Target, a DUF4326 domain-containing protein: MSPTLLLRLKWLYENSNNLYSVFGYYGWAEFGAIMRVCRVVNKYKEDFDVNIQRGTMWGNPFKDGTREENIKNFKEYFIAKIKSGEIKREHLETLRGMRIACTCKPKDCHGDVIALVVNKLFKDTFSLEDL

Starting antibody Fv: VH: QVQLQESGPGLVKPSETLSLTCTVSGFPVSEGIWHWVRQAPGKGLEWLGVIADYGITHYNTPFTSRLTISVDTSKNQFSLKLSSVTAADTAVYYCAREDDEDFLHWGQGTLVTVSS VL: EIVLTQSPDFQSVTPKEKVTITCRASQSVAEELHWYQQKPDQSPKLLIKHATELLSGIPSRFSGSGSGTDFTLTINSLEAEDAATYYCQQSQGRNKTFGQGTKLEIK

Binder residues carry H: for the heavy chain or L: for the light chain, and target residues have no prefix. Numbering runs sequentially along each chain. Every structure and outcome here is a computed prediction, with no experimental confirmation.

The site consists mostly of loops and is rich in basic residues. In the starting model, heavy-chain side chains gather around Tyr44, while L:Arg94 lies along the stretch from Lys43 to Phe48. Acidic binder residues form salt bridges with Lys43, Arg54, Lys63 and Lys107. Each mutant is built on, and compared with, the best design so far, called the incumbent.

## Mutant 1

The L:Glu31Asn variant shows improved predicted binding and becomes the incumbent. In CDR-L1, the glutamate only grazes Gly55, whereas the asparagine rests against it with a hydrogen bond between their backbones. L:Glu32 also gains a bond to the Gly55 backbone, and H:Glu101 trades its links to Lys43 and Asn51 for one to the Arg54 backbone. The loop may sit more snugly, though a main-chain bond does not explain a preference for asparagine.

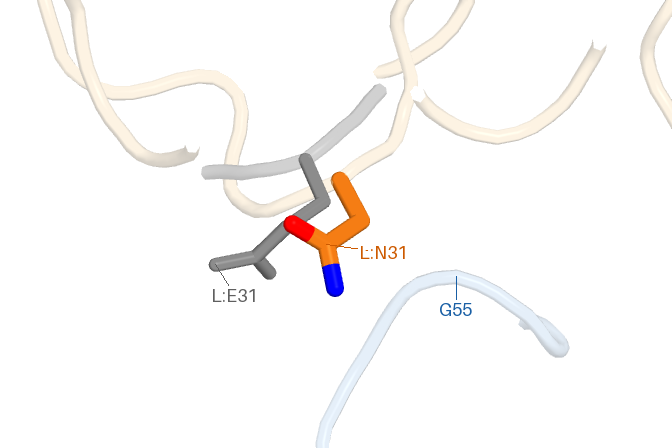
L:Glu31Asn beside Gly55, with the old side chain gray, the new one orange and the target blue. These views use one predicted model apiece and draw its polar contacts as dashes; the text counts only contacts that most of the models share.

## Mutant 2

Here L:Leu55Glu + L:Gln92Tyr raises predicted binding, and both mutations carry forward. In CDR-L3, the glutamine contacts only Asn51. Tyrosine hydrogen-bonds with that residue too, and extends its packing to Phe48 and Thr56. Position L:55, in CDR-L2, makes no lasting target contact before or after. The broad aromatic ring is therefore the likelier cause, although the pair is not separated.

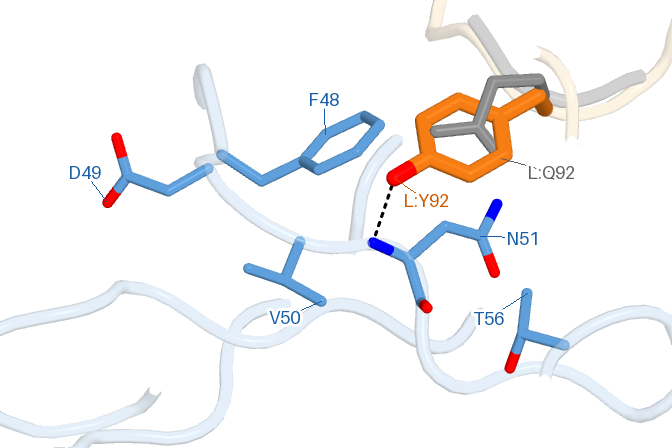
L:Gln92Tyr with target Phe48, Asn51 and Thr56.

## Mutant 3

Carrying L:Asn31Glu + L:Glu32Met, the binder is predicted to bind better than the incumbent, and replaces it. Position L:31 returns to glutamate yet keeps its backbone bond with Gly55. At L:32, methionine gives up a hydrogen bond to Gly55 but lies across Asn51, Gln53, Gly55 and Thr56. L:His50 also gains a bond to the Arg54 backbone. A flexible, uncharged side chain plausibly suits this neutral patch better than a carboxylate, which is costly to strip of water, but methionine is not tested alone.

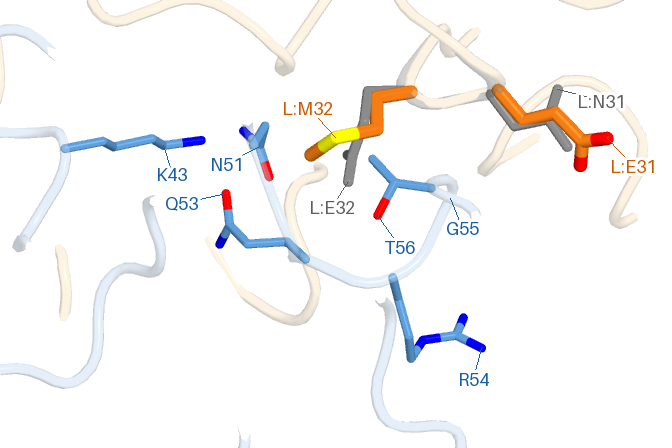
L:Asn31Glu + L:Glu32Met with target Asn51, Gln53, Gly55 and Thr56.

## Mutant 4

Where H:Glu101Thr + L:Tyr92Trp is made, modelled affinity is preserved, and the incumbent stays. Threonine in CDR-H3 still touches Gln53 but loses the hydrogen bond to it. Tryptophan keeps contact with Phe48 and Asn51, exchanging Thr56 for Val50. Either aromatic ring seems able to cover this surface.

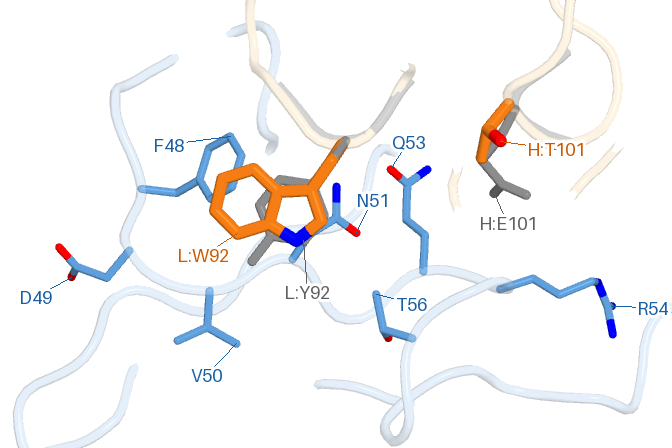
H:Glu101Thr + L:Tyr92Trp with target Phe48, Val50, Asn51 and Gln53.

## Mutant 5

For L:Ala30Glu + L:Glu31Tyr, the prediction is unchanged binding, so neither mutation is kept. Glutamate at L:30 retains alanine's contact with Thr56 and adds a hydrogen bond to the Met57 backbone. Tyrosine meets Gly55 just as its predecessor does. The extra bond may merely replace one to water.

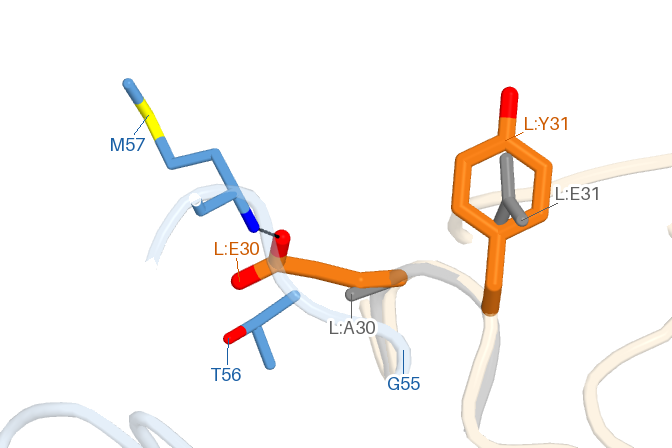
L:Ala30Glu + L:Glu31Tyr with target Gly55, Thr56 and Met57.

## Mutant 6

The L:Glu31Arg + L:Lys96Gly variant shows about the same computed binding and is set aside. The backbone bond from L:31 to Gly55 survives the charge reversal. Glycine at L:96 removes a positive charge near Lys43, but also the lysine's contact with Tyr44. Relieved repulsion and lost packing may cancel, or both may be minor.

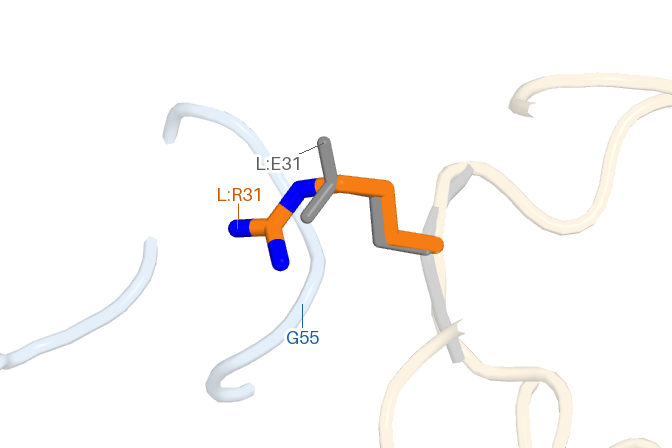
L:Glu31Arg beside target Gly55.

## Mutant 7

Here H:Asp53Trp + L:Ala30Thr keeps predicted binding steady, leaving the incumbent in place. In CDR-H2, tryptophan replaces a salt bridge to Lys107 with packing against Thr103, Cys104 and Lys107, and bonds to the backbone of Thr103 and Cys104. Threonine adds a bond to the Gly55 backbone, while L:Tyr92 loses touch with Thr56. The new contacts bring no net benefit.

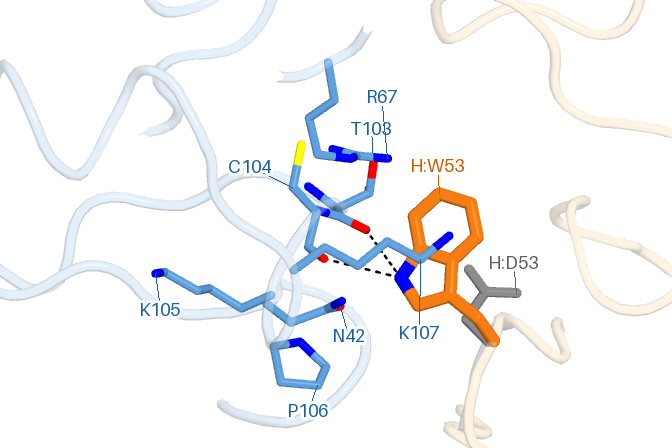
H:Asp53Trp with target Thr103, Cys104 and Lys107.

## Mutant 8

Carrying H:Ile56Val + L:Tyr92Val, the binder is expected to bind worse than the incumbent, and is dropped. Both side chains shrink. Valine at H:56 keeps Tyr44 and Lys45 but no longer reaches Asn42. Valine at L:92 stays on Asn51 but loses Phe48, Thr56 and the bond to the Asn51 backbone. H:Asp100 also loses its packing against Arg54. Reduced coverage at either mutated position could account for the decline.

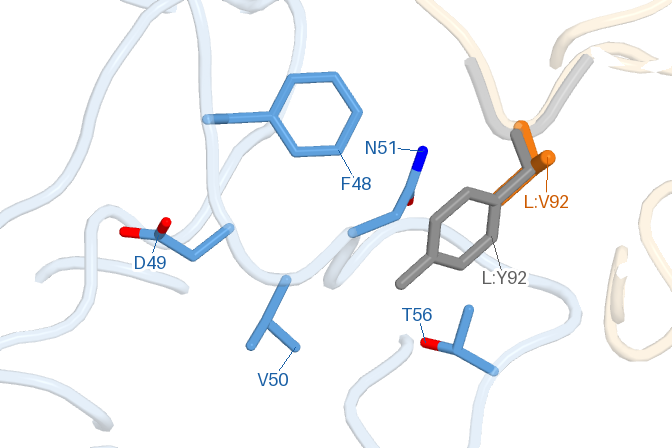
L:Tyr92Val with target Phe48, Asn51 and Thr56.

## Mutant 9

With L:Tyr92Val + L:Gly93Arg, predicted affinity falls, and the incumbent holds. Valine sheds the same contacts as before, while L:93 only brushes Lys43 and Phe48 as either glycine or arginine. Because this mutant and the previous one share L:Tyr92Val, loss of the ring is the simplest inference, although replacing glycine could also constrain the loop.

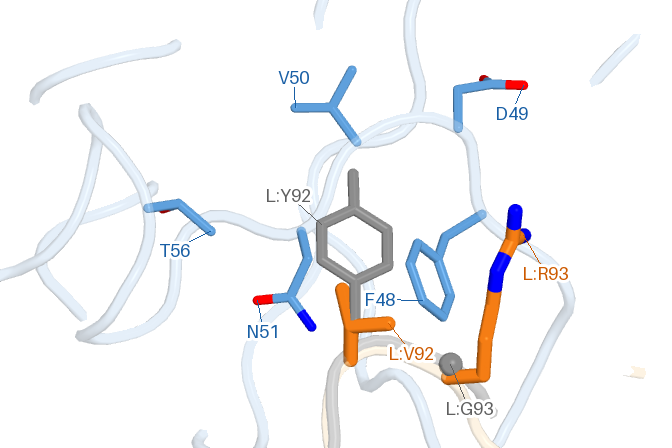
L:Tyr92Val + L:Gly93Arg with target Phe48, Asn51 and Thr56.

## Mutant 10

For H:Asp53Pro + L:Glu31Arg, computed binding is level with the incumbent, which stays. Proline gives up the Lys107 salt bridge and makes no stable contact in return. Arginine again preserves the backbone bond with Gly55. The salt bridge appears dispensable, as solvent-exposed ion pairs often are.

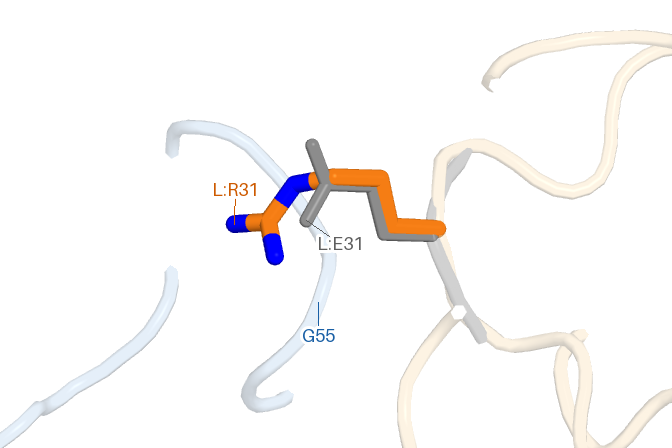
L:Glu31Arg next to target Gly55.

## Mutant 11

The H:Glu101Ser + L:Glu31Thr variant shows unchanged predicted binding and is not adopted. Serine loses the hydrogen bond to Gln53 and scarcely reaches it, while threonine remains bonded to the Gly55 backbone. Elsewhere, H:Asp100 and L:His50 loosen their contact with Arg54, and L:Met32 leaves Thr56. These particular contacts seem to contribute little, unless threonine compensates.

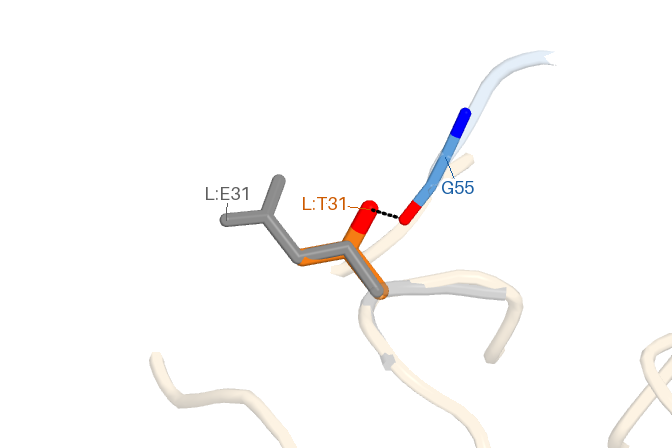
L:Glu31Thr beside target Gly55.

## Mutant 12

Here H:Ile33Met + H:Thr57Ala leaves modelled binding steady, and neither mutation carries forward. In CDR-H1, methionine keeps isoleucine's contact with Thr103 and also reaches Tyr44. Position H:57 stays at the fringe of Tyr44. Other binder residues already surround that ring, so more packing may have little to add.

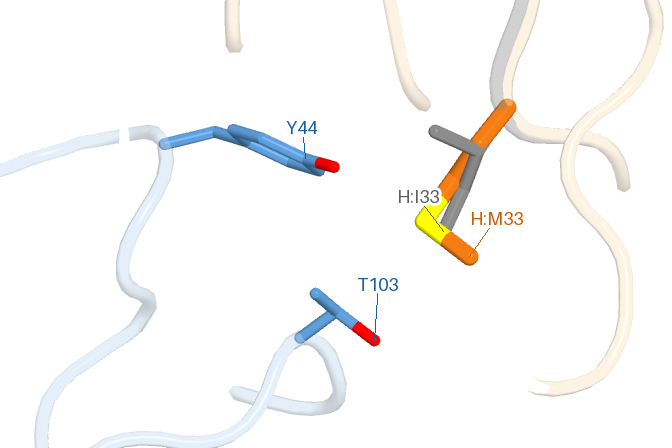
H:Ile33Met with target Tyr44 and Thr103.

## Mutant 13

Carrying H:Tyr54Gly, the binder is predicted to bind like the incumbent, which is retained. The CDR-H2 tyrosine leans on Pro106 and Lys107, and glycine abandons both. As a lone mutation, this is a clean test: the ring touches the target, yet the prediction does not depend on it.

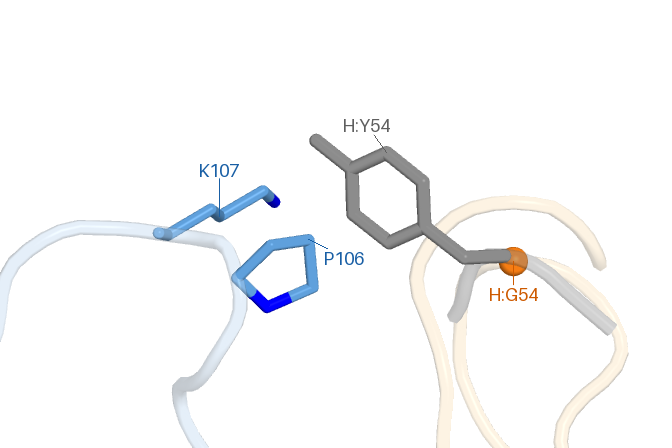
H:Tyr54Gly with target Pro106 and Lys107.

## Mutant 14

Where H:His58Leu + L:Arg94Ile is made, computed affinity drops, and the mutant is discarded. Leucine sits against Tyr44 much as histidine does. The arginine, however, hydrogen-bonds to the backbone of Lys43, Tyr44 and Lys45, pairs with Asp47 and packs along the loop. Isoleucine retains only Phe48. A short hydrocarbon side chain offers neither charge nor hydrogen-bond donors, so the lost network is the probable cause, though leucine may contribute.

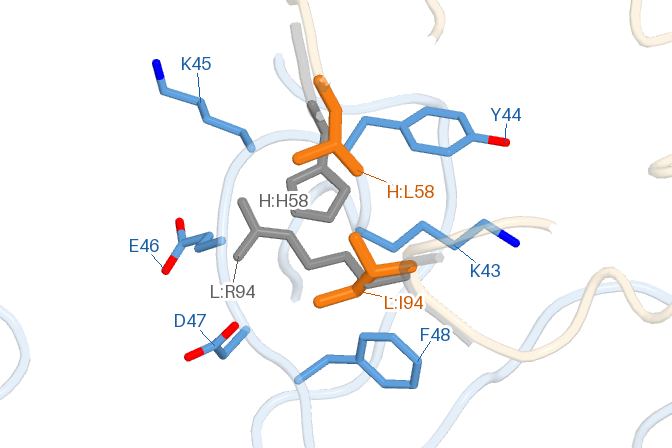
H:His58Leu + L:Arg94Ile with target residues Lys43 through Phe48.

## Mutant 15

For H:Asp100Glu + H:Glu101Asn, the prediction is no change in binding, so the incumbent remains. The longer acid at H:100 loses packing against Arg54 but still forms salt bridges with Arg54 and Lys63. Asparagine keeps a hydrogen bond to Gln53 and adds one to the Arg54 backbone. At H:100, charge may matter more than exact length.

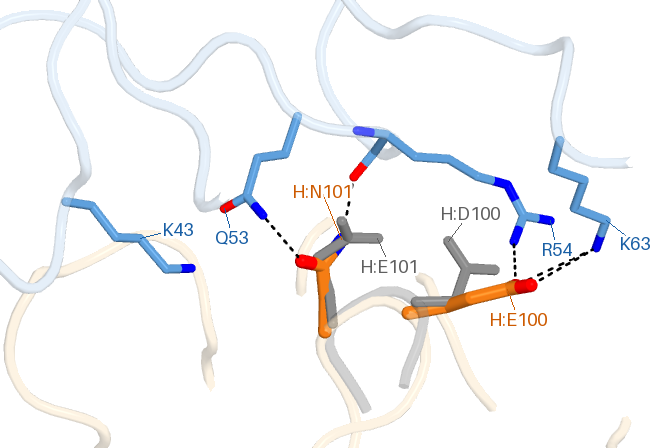
H:Asp100Glu + H:Glu101Asn with target Gln53, Arg54 and Lys63.

## Mutant 16

The H:Ile33Ser + H:Thr57Asp variant shows similar modelled binding and is not kept. Serine loses Thr103 and only skims Tyr44, as does either residue at H:57. Taken with the methionine result, this suggests that H:33 accepts a range of sizes and polarities.

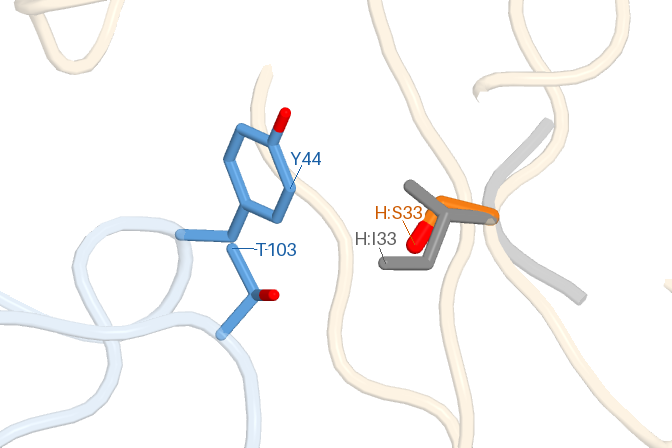
H:Ile33Ser with target Tyr44 and Thr103.

## Mutant 17

Here H:Asp53Pro + L:Ala30Gly holds predicted binding level, and the incumbent stands. Proline again removes the Lys107 salt bridge, and glycine loses alanine's contact with Thr56. Packing of L:Met32 against Thr56 and of H:Asp100 against Arg54 also lapses. None of these contacts appears essential.

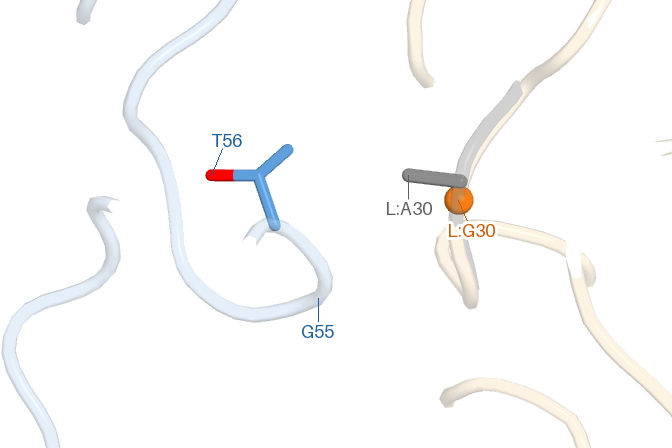
L:Ala30Gly with target Gly55 and Thr56.

## The resulting design

The best design overall is mutant 3: VH: QVQLQESGPGLVKPSETLSLTCTVSGFPVSEGIWHWVRQAPGKGLEWLGVIADYGITHYNTPFTSRLTISVDTSKNQFSLKLSSVTAADTAVYYCAREDDEDFLHWGQGTLVTVSS VL: EIVLTQSPDFQSVTPKEKVTITCRASQSVAEMLHWYQQKPDQSPKLLIKHATELESGIPSRFSGSGSGTDFTLTINSLEAEDAATYYCQQSYGRNKTFGQGTKLEIK

It differs from the start by L:Glu32Met + L:Leu55Glu + L:Gln92Tyr, with L:31 back at its original glutamate. It is predicted to bind far better than the start, and its interface is modelled with confidence.

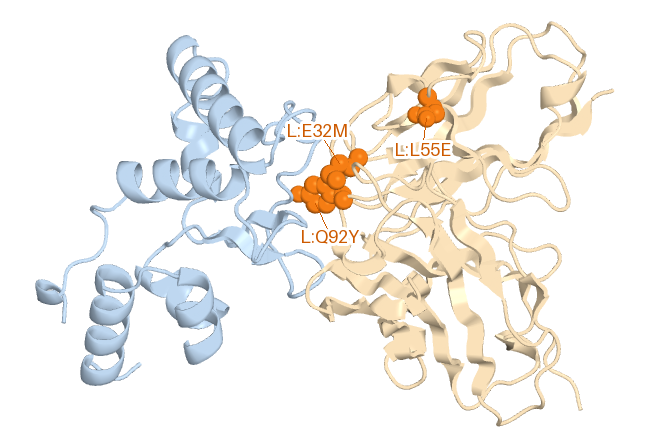
The final complex, with the target pale blue, the binder pale orange and the side chains that differ from the start as orange spheres.

## What the predictions favor

The clearest preferences lie in the light chain, though they are inferred from paired mutations. The predictions favor an aromatic residue at L:92, tyrosine or tryptophan, to span Phe48 and Asn51. They favor arginine at L:94 to engage Asp47 and the neighboring backbone, and methionine over glutamate at L:32 to cover the patch around Gln53 and Gly55.

The contacts of H:Val50, H:Ile56, H:His58 and H:Glu98 around Tyr44 are sensible to preserve, as are the acids at H:100 and L:53 facing Arg54, although their individual contributions are untested. Position L:31 works through its backbone and accepts varied side chains. Positions H:33, H:53, H:54, H:57, H:101 and L:30 also tolerate the replacements tried, without predicted gain.

The changes to avoid are those that put short, branched side chains in place of the L:92 ring or the L:94 arginine. The predictions favor a CDR-L3 that keeps its reach across the target from Lys43 to Asn51.